Scientist: The target is a bacterial DUF3261 domain-containing protein: MTIRSLFVLLIFLLGGCSSQPAPTAYLDKGTVMALPAPVLATPFYRQQLLTATVGEGAHQLMTVLEADGSQLTLVGLTPTGIRLFRVRYDQQGIATQQLSPLLATGMPPVTQVLADVMLCYWPLASWQPQLPPGWTLRDQGLTRRLRSPDGALVTEIGYQDKGGVREPVSLQQHVFHYRLQLETLSQ

The starting minibinder is: EPYMTAEQLMSRMFGLFAIALSVQAKILEGSGESREALEARLKRLEERLAEAYRRFMEYMAKP

Structure prediction before any mutation:
Amino acid sequence: MTIRSLFVLLIFLLGGCSSQPAPTAYLDKGTVMALPAPVLATPFYRQQLLTATVGEGAHQLMTVLEADGSQLTLVGLTPTGIRLFRVRYDQQGIATQQLSPLLATGMPPVTQVLADVMLCYWPLASWQPQLPPGWTLRDQGLTRRLRSPDGALVTEIGYQDKGGVREPVSLQQHVFHYRLQLETLSQ
Amino acid sequence: EPYMTAEQLMSRMFGLFAIALSVQAKILEGSGESREALEARLKRLEERLAEAYRRFMEYMAKP
């Protein structure tokens, strides 16, 4: 074994795999949360009408949501079916197929929407390692609640049982004071 | 008001985002309005949205 062989071996040990940092979403002032991996054991597909209520405004968006063993895809449409954007979250990170330059930046509205979708659909076990210290995400009946360390309610998700499968029907965000209503059109 | 809350910043971003999507839908539909005028309006909305993002990120980055 020559000194050159030991040096080459040491370089391989230091080279390690590079990875993209996980996308983050905001929970509160000064607090962020990394998204879980975009991996879901049971693939699913949903076409949904979303109604977002923020202040006095209400805004509708038809979405197609698809998740499999490797990625999450979200397509936004107007209620009349005009395609507005496509977002893919995979091991390479978040990518948008641009129909609007607004989404090309990869800014907080995209990660906030993905976080809310993943809070609705990902199991608690996927979320536990992502929560900041003292934060809890818990299921109780047909409700999922995210709480800060002080016990304050940050996000509350309502589910409806449809034939033994629970479906999210509402999300209330108590820090940013918006509400999402979800109506599943097909699956 | 000289200071915006997290709620006000989020509401501003979502409001601008919704209007921008509406303008983009008109561009894609060929709505009868000038495409050039709609694109100029969308650019102005993007600038306002970028500023709202910057303020939100600045607010949220404080410890």

Every structure and binding effect we discuss is predicted, not measured.

Which way does predicted affinity move with Q24L, in the binder's first helix?

Colleague: It stays about level. Q24 rests against target L84 and L99, while leucine keeps L84 and reaches S100 and L103. The binder also shifts, its F17 trading target L103 for F85. The rearrangement brings no net benefit, so the starting design remains the baseline.

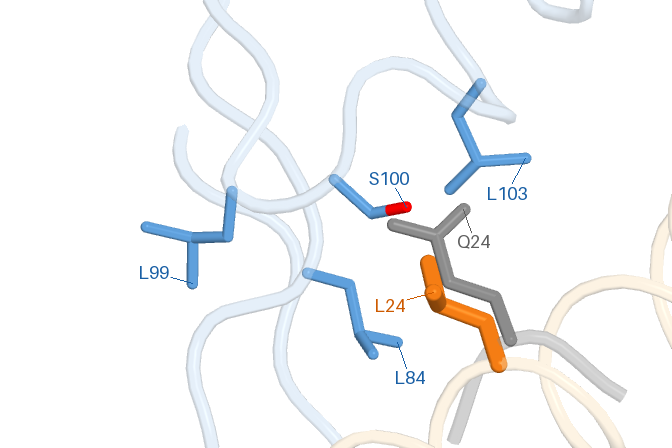
Q24L beside target L84, L99, S100 and L103, with the old side chain gray, the new one orange and target residues blue. Only one of the repeated predictions is pictured each time, with dashes for its possible hydrogen bonds; the text goes by what most predictions agree on, which may be fewer bonds.

Scientist: Is F56E, in the second helix, expected to keep, gain or lose binding?

Colleague: Likely to keep it. Glutamate gives up the ring's contacts with target Y26, P108 and F176. However, binder M10 now meets Y26 and binder S11 hydrogen-bonds to the F176 backbone, which may compensate. The baseline is unchanged.

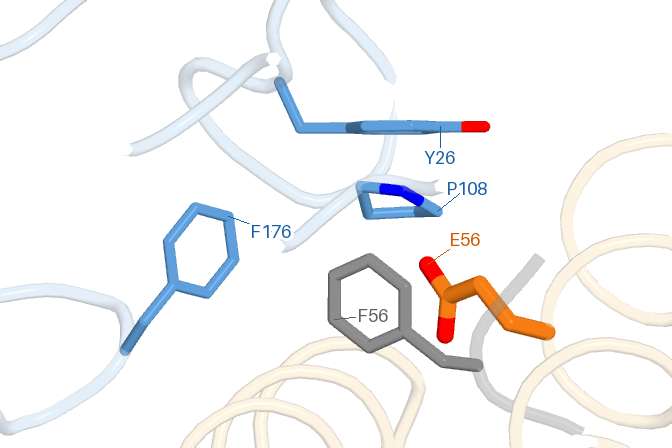
F56E with target Y26, P108 and F176.

Scientist: How does L28A compare with the baseline?

Colleague: It probably matches it. Late in the first helix, L28 leans on target I82, whereas alanine only grazes I82 and L84. That hydrophobic contact seems to contribute little, though L28 stays.

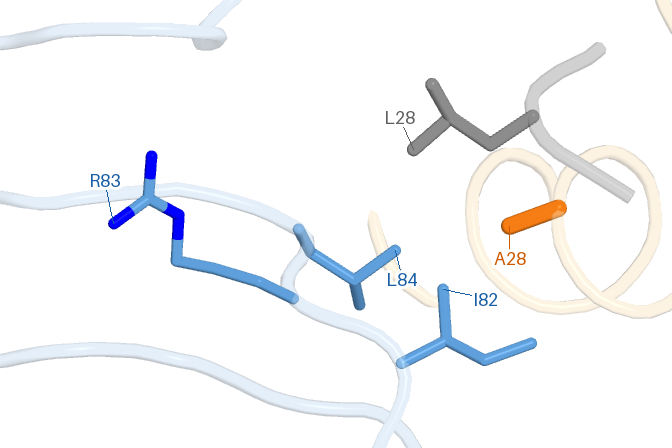
L28A near target I82, R83 and L84.

Scientist: Is the L42Y design predicted to bind better, worse or the same?

Colleague: About the same. L42, in the second helix, has no lasting contact with the target, and even the larger tyrosine only brushes target S100. It is not carried forward.

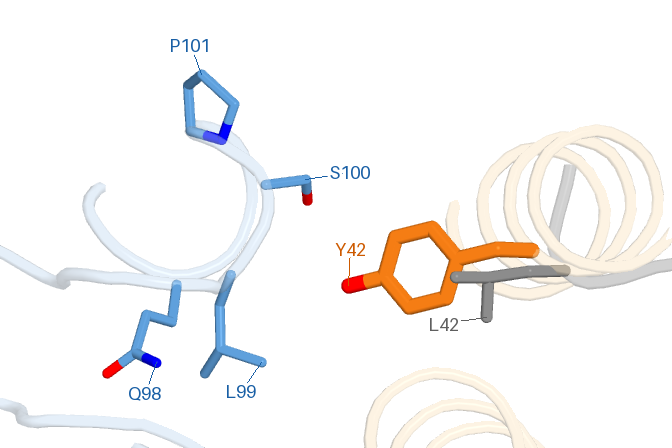
L42Y with target Q98, L99, S100 and P101.

Scientist: Where does modelled affinity go with F17L and L21Q together?

Colleague: Downward. In the middle of the first helix, F17 sits against target L103, and L21 against target L84 and F85. With both replaced, the binder shifts: L17 skims target H59 and Q21 hydrogen-bonds to it. A polar bond seems a poor trade for covering that hydrophobic patch, but neither substitution can be blamed alone. Both are dropped.

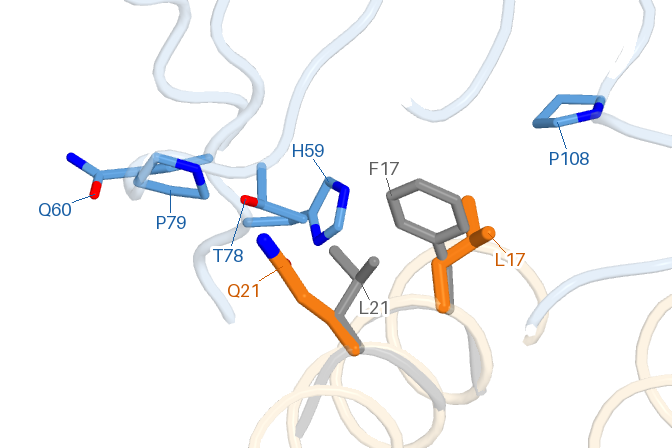
F17L and L21Q, with the old binder laid onto the new pose, beside target H59, Q60, T78, P79 and P108.

Scientist: Should I expect F17Y with F56I to keep, gain or lose binding?

Colleague: Expect it to keep binding. Tyrosine preserves an aromatic ring against target L103 and adds P109. Isoleucine loses the contacts of F56, while binder M10 and S11 engage target Y26 and F176, as they do with F56E. The starting design is still the baseline.

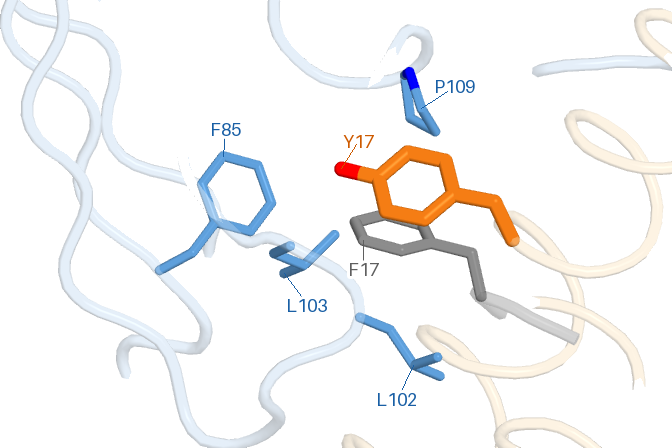
F17Y among target F85, L102, L103 and P109.

Scientist: How does F14M fare against the baseline?

Colleague: It is predicted to outperform it by a wide margin. F14, in the first helix, touches target V54 and Y178. Methionine keeps Y178 and reaches P109 and Q112 instead of V54. Binder A6 and M10 gain target K29 and Y26, respectively, and binder S11 bonds to the target's F176 backbone.

Those last gains also appear with F56E without improving it, so the likelier explanation is local: a flexible hydrophobic chain may fit here better than a rigid ring. This design becomes the baseline.

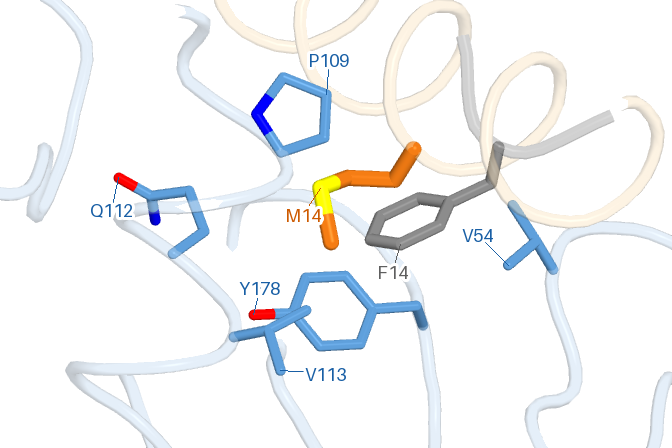
F14M with target V54, P109, Q112, V113 and Y178.

Scientist: Is Y59E better, worse or the same for predicted binding?

Colleague: Better. In this baseline Y59, near the end of the second helix, has no stable target partner. Glutamate comes just within reach of target K29, so charge attraction may help, although no salt bridge appears. Farther away, binder Q24 gains hydrogen bonds to the backbones of target L84 and Q98. The cause is uncertain, but Y59E joins F14M in the baseline.

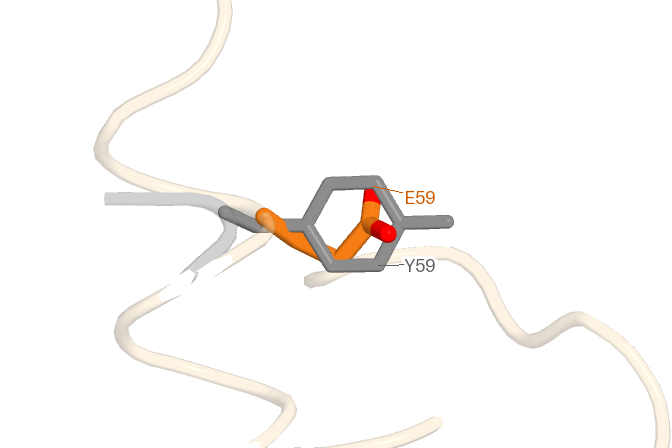
Y59E, with no target residue close enough to be drawn.

Scientist: In which direction does L28R move the computed affinity?

Colleague: Neither, to speak of. Leucine lies against target I82 and L84. Arginine keeps L84 and exchanges I82 for a hydrogen bond to the backbone of target R83, apparently an even trade. The baseline keeps leucine.

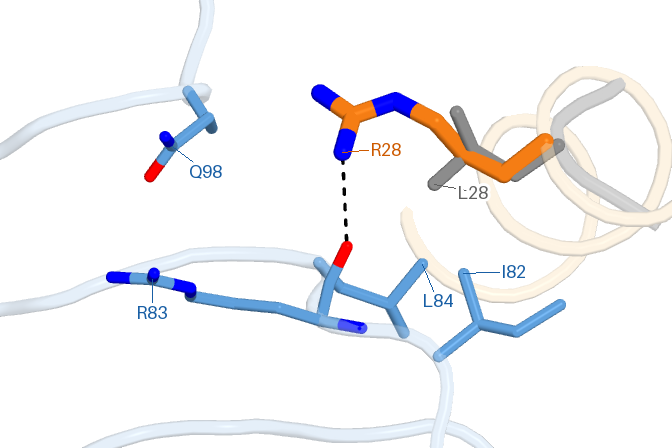
L28R beside target I82, R83, L84 and Q98.

Scientist: Is the A25Y design likely to keep, gain or lose binding?

Colleague: Likely to keep it. A25, in the first helix, meets target T78, and tyrosine extends to P79 as well. There seems to be room for a ring along this loop but little reward, so alanine stays.

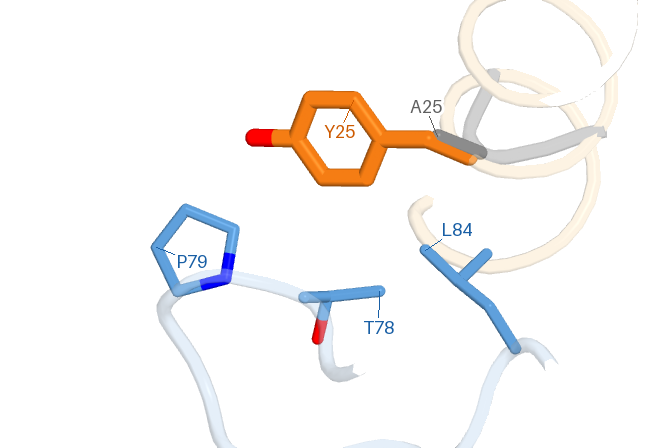
A25Y with target T78, P79 and L84.

Scientist: How does E7W combined with M13A compare with the baseline?

Colleague: It is predicted to fall far short. Both sit in the first helix. Tryptophan retains the contacts of E7 with target V175 and F176 and adds H177, while alanine loses methionine's light touch on target P108 and P109. Binder L49 also loses P109, and binder Q24 its bond to target L84.

M13 may support the neighbouring packing, or tryptophan may be too bulky. The contacts don't settle which, and neither substitution is kept.

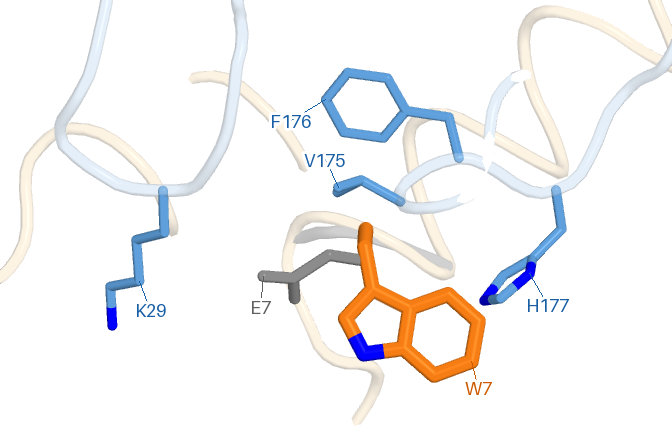
E7W near target K29, V175, F176 and H177.

Scientist: Does E29M come out better, worse or the same in predicted binding?

Colleague: Much the same. At the far end of the first helix, E29 hydrogen-bonds to target T78 and T80 and touches I82. Methionine lies against both threonines without those bonds, so nonpolar contact may stand in for them. E29 remains.

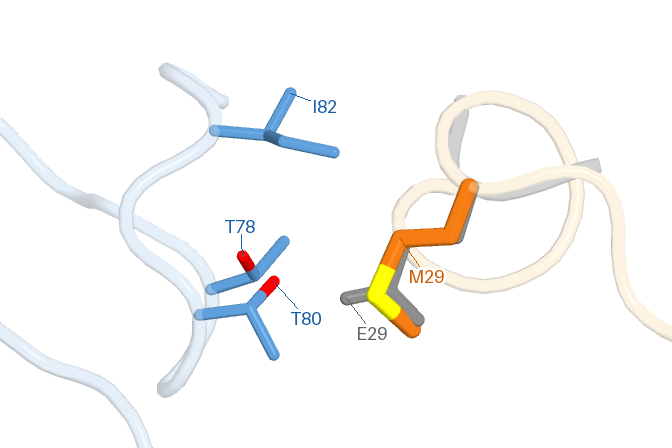
E29M with target T78, T80 and I82.

Scientist: Which way does expected affinity move with E7R and A18F?

Colleague: Upward. Arginine keeps target V175, lets go of F176 and forms a salt bridge with target D28, which glutamate could not offer. Farther along the first helix, phenylalanine keeps alanine's contact with target H59 and extends to A52, covering more of the strands. Binder F17 gains target V110, although binder Q24 loses its bonds to the target backbone.

Charge pairing and fuller hydrophobic packing are both plausible causes, and this design cannot separate them. Both substitutions enter the baseline.

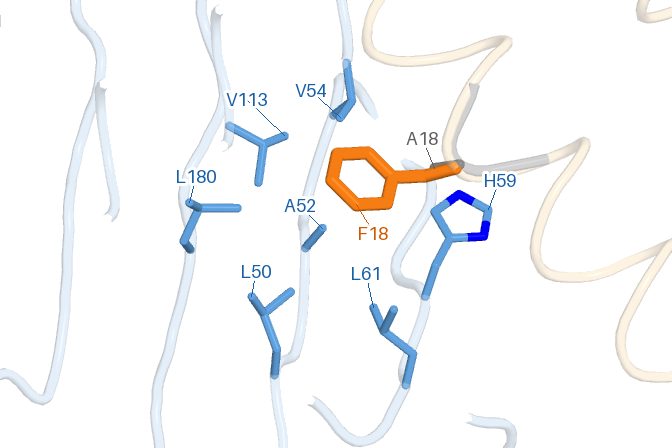
A18F among target L50, A52, V54, H59, L61, V113 and L180.

Scientist: Would you expect F56L to keep, gain or lose binding?

Colleague: Probably keep it. Leucine loses the ring's contact with target Y26, but binder M57 takes up that residue, and binder M13 settles against target P109. As with glutamate and isoleucine here, other residues seem to cover the loss. F56 is retained.

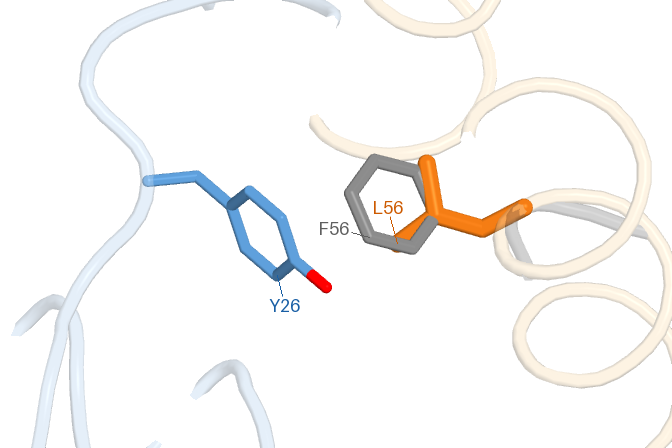
F56L beside target Y26.

Scientist: How does G15A stand against the baseline?

Colleague: It probably ties. Glycine, in the first helix, scarcely reaches target V54, and alanine's methyl group makes firmer contact. Alanine also generally suits a helix better, but no advantage shows, so the baseline holds.

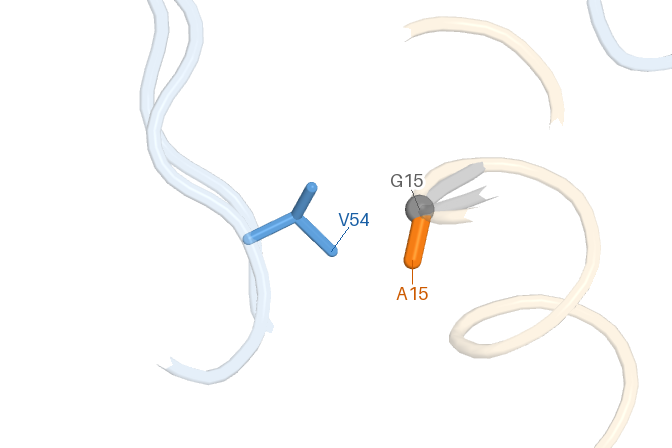
G15A beside target V54.

Scientist: Is A50K predicted to be better, worse or the same?

Colleague: About the same. A50, in the second helix, only grazes target L102. Lysine's longer chain rests against it, but its charge finds no partner on the target. Alanine stays.

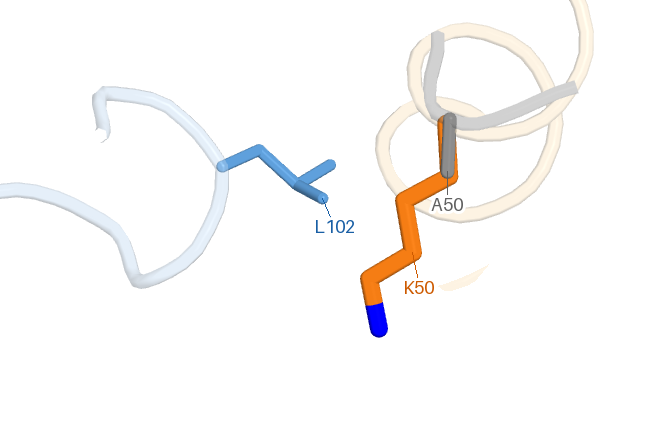
A50K with target L102.

Scientist: Where does predicted affinity go with L16V and Q24L?

Colleague: It stays roughly put. Neither leucine nor valine at binder position 16 makes sustained target contact, and position 24 touches target L84 as either glutamine or leucine. Neither first-helix substitution is adopted.

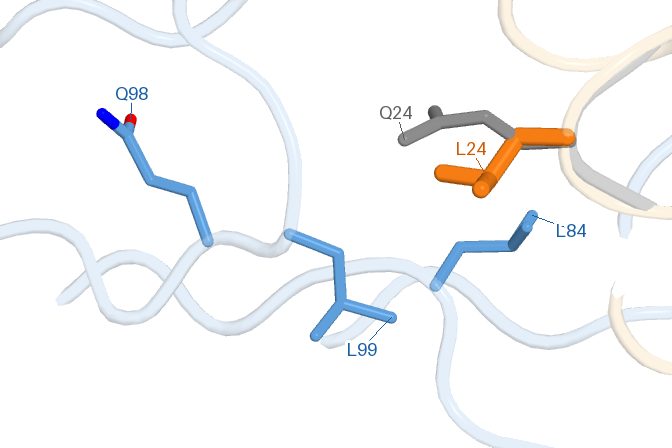
Q24L near target L84, Q98 and L99.

Scientist: Which design is best overall?

Colleague: The one carrying E7R, F14M, A18F and Y59E. It is predicted to bind far better than the start, with a confidently modelled interface: EPYMTARQLMSRMMGLFFIALSVQAKILEGSGESREALEARLKRLEERLAEAYRRFMEEMAKP

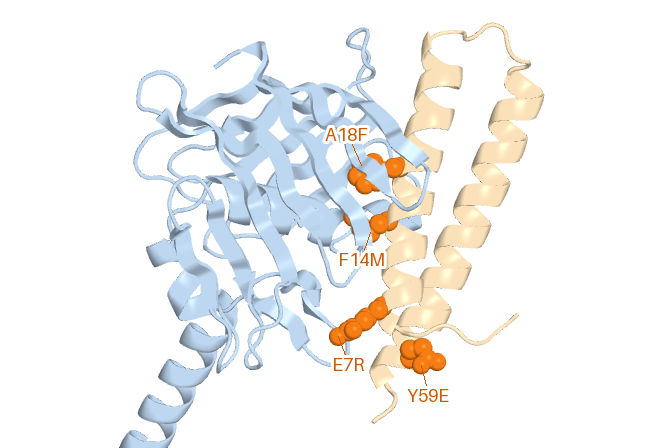
The final complex, with the target pale blue, the binder pale orange and the side chains that differ from the start as orange spheres.

Scientist: What does this target want from a binder?

Colleague: The predictions favor a hydrophobic face along the first helix. The clearest preference is methionine over phenylalanine at binder position 14, against target P109, Q112 and Y178. Around it, the best design has an aromatic ring at 17 for target L103, P109 and V110, leucine at 21 for target F85, and methionine at 10 for target Y26 and F176.

They also favor complementary charges near the target's D28 and K29: glutamate at binder position 59, and arginine at 7, whose benefit appears only in combination with phenylalanine at 18, against target A52 and H59.

The changes to avoid are shrinking binder position 17 while making 21 polar, and putting tryptophan at 7 while trimming 13 to alanine. Positions 24, 28, 29 and 56 tolerate quite different side chains, and larger ones at 15, 25, 42 or 50 add contact without improving predicted binding.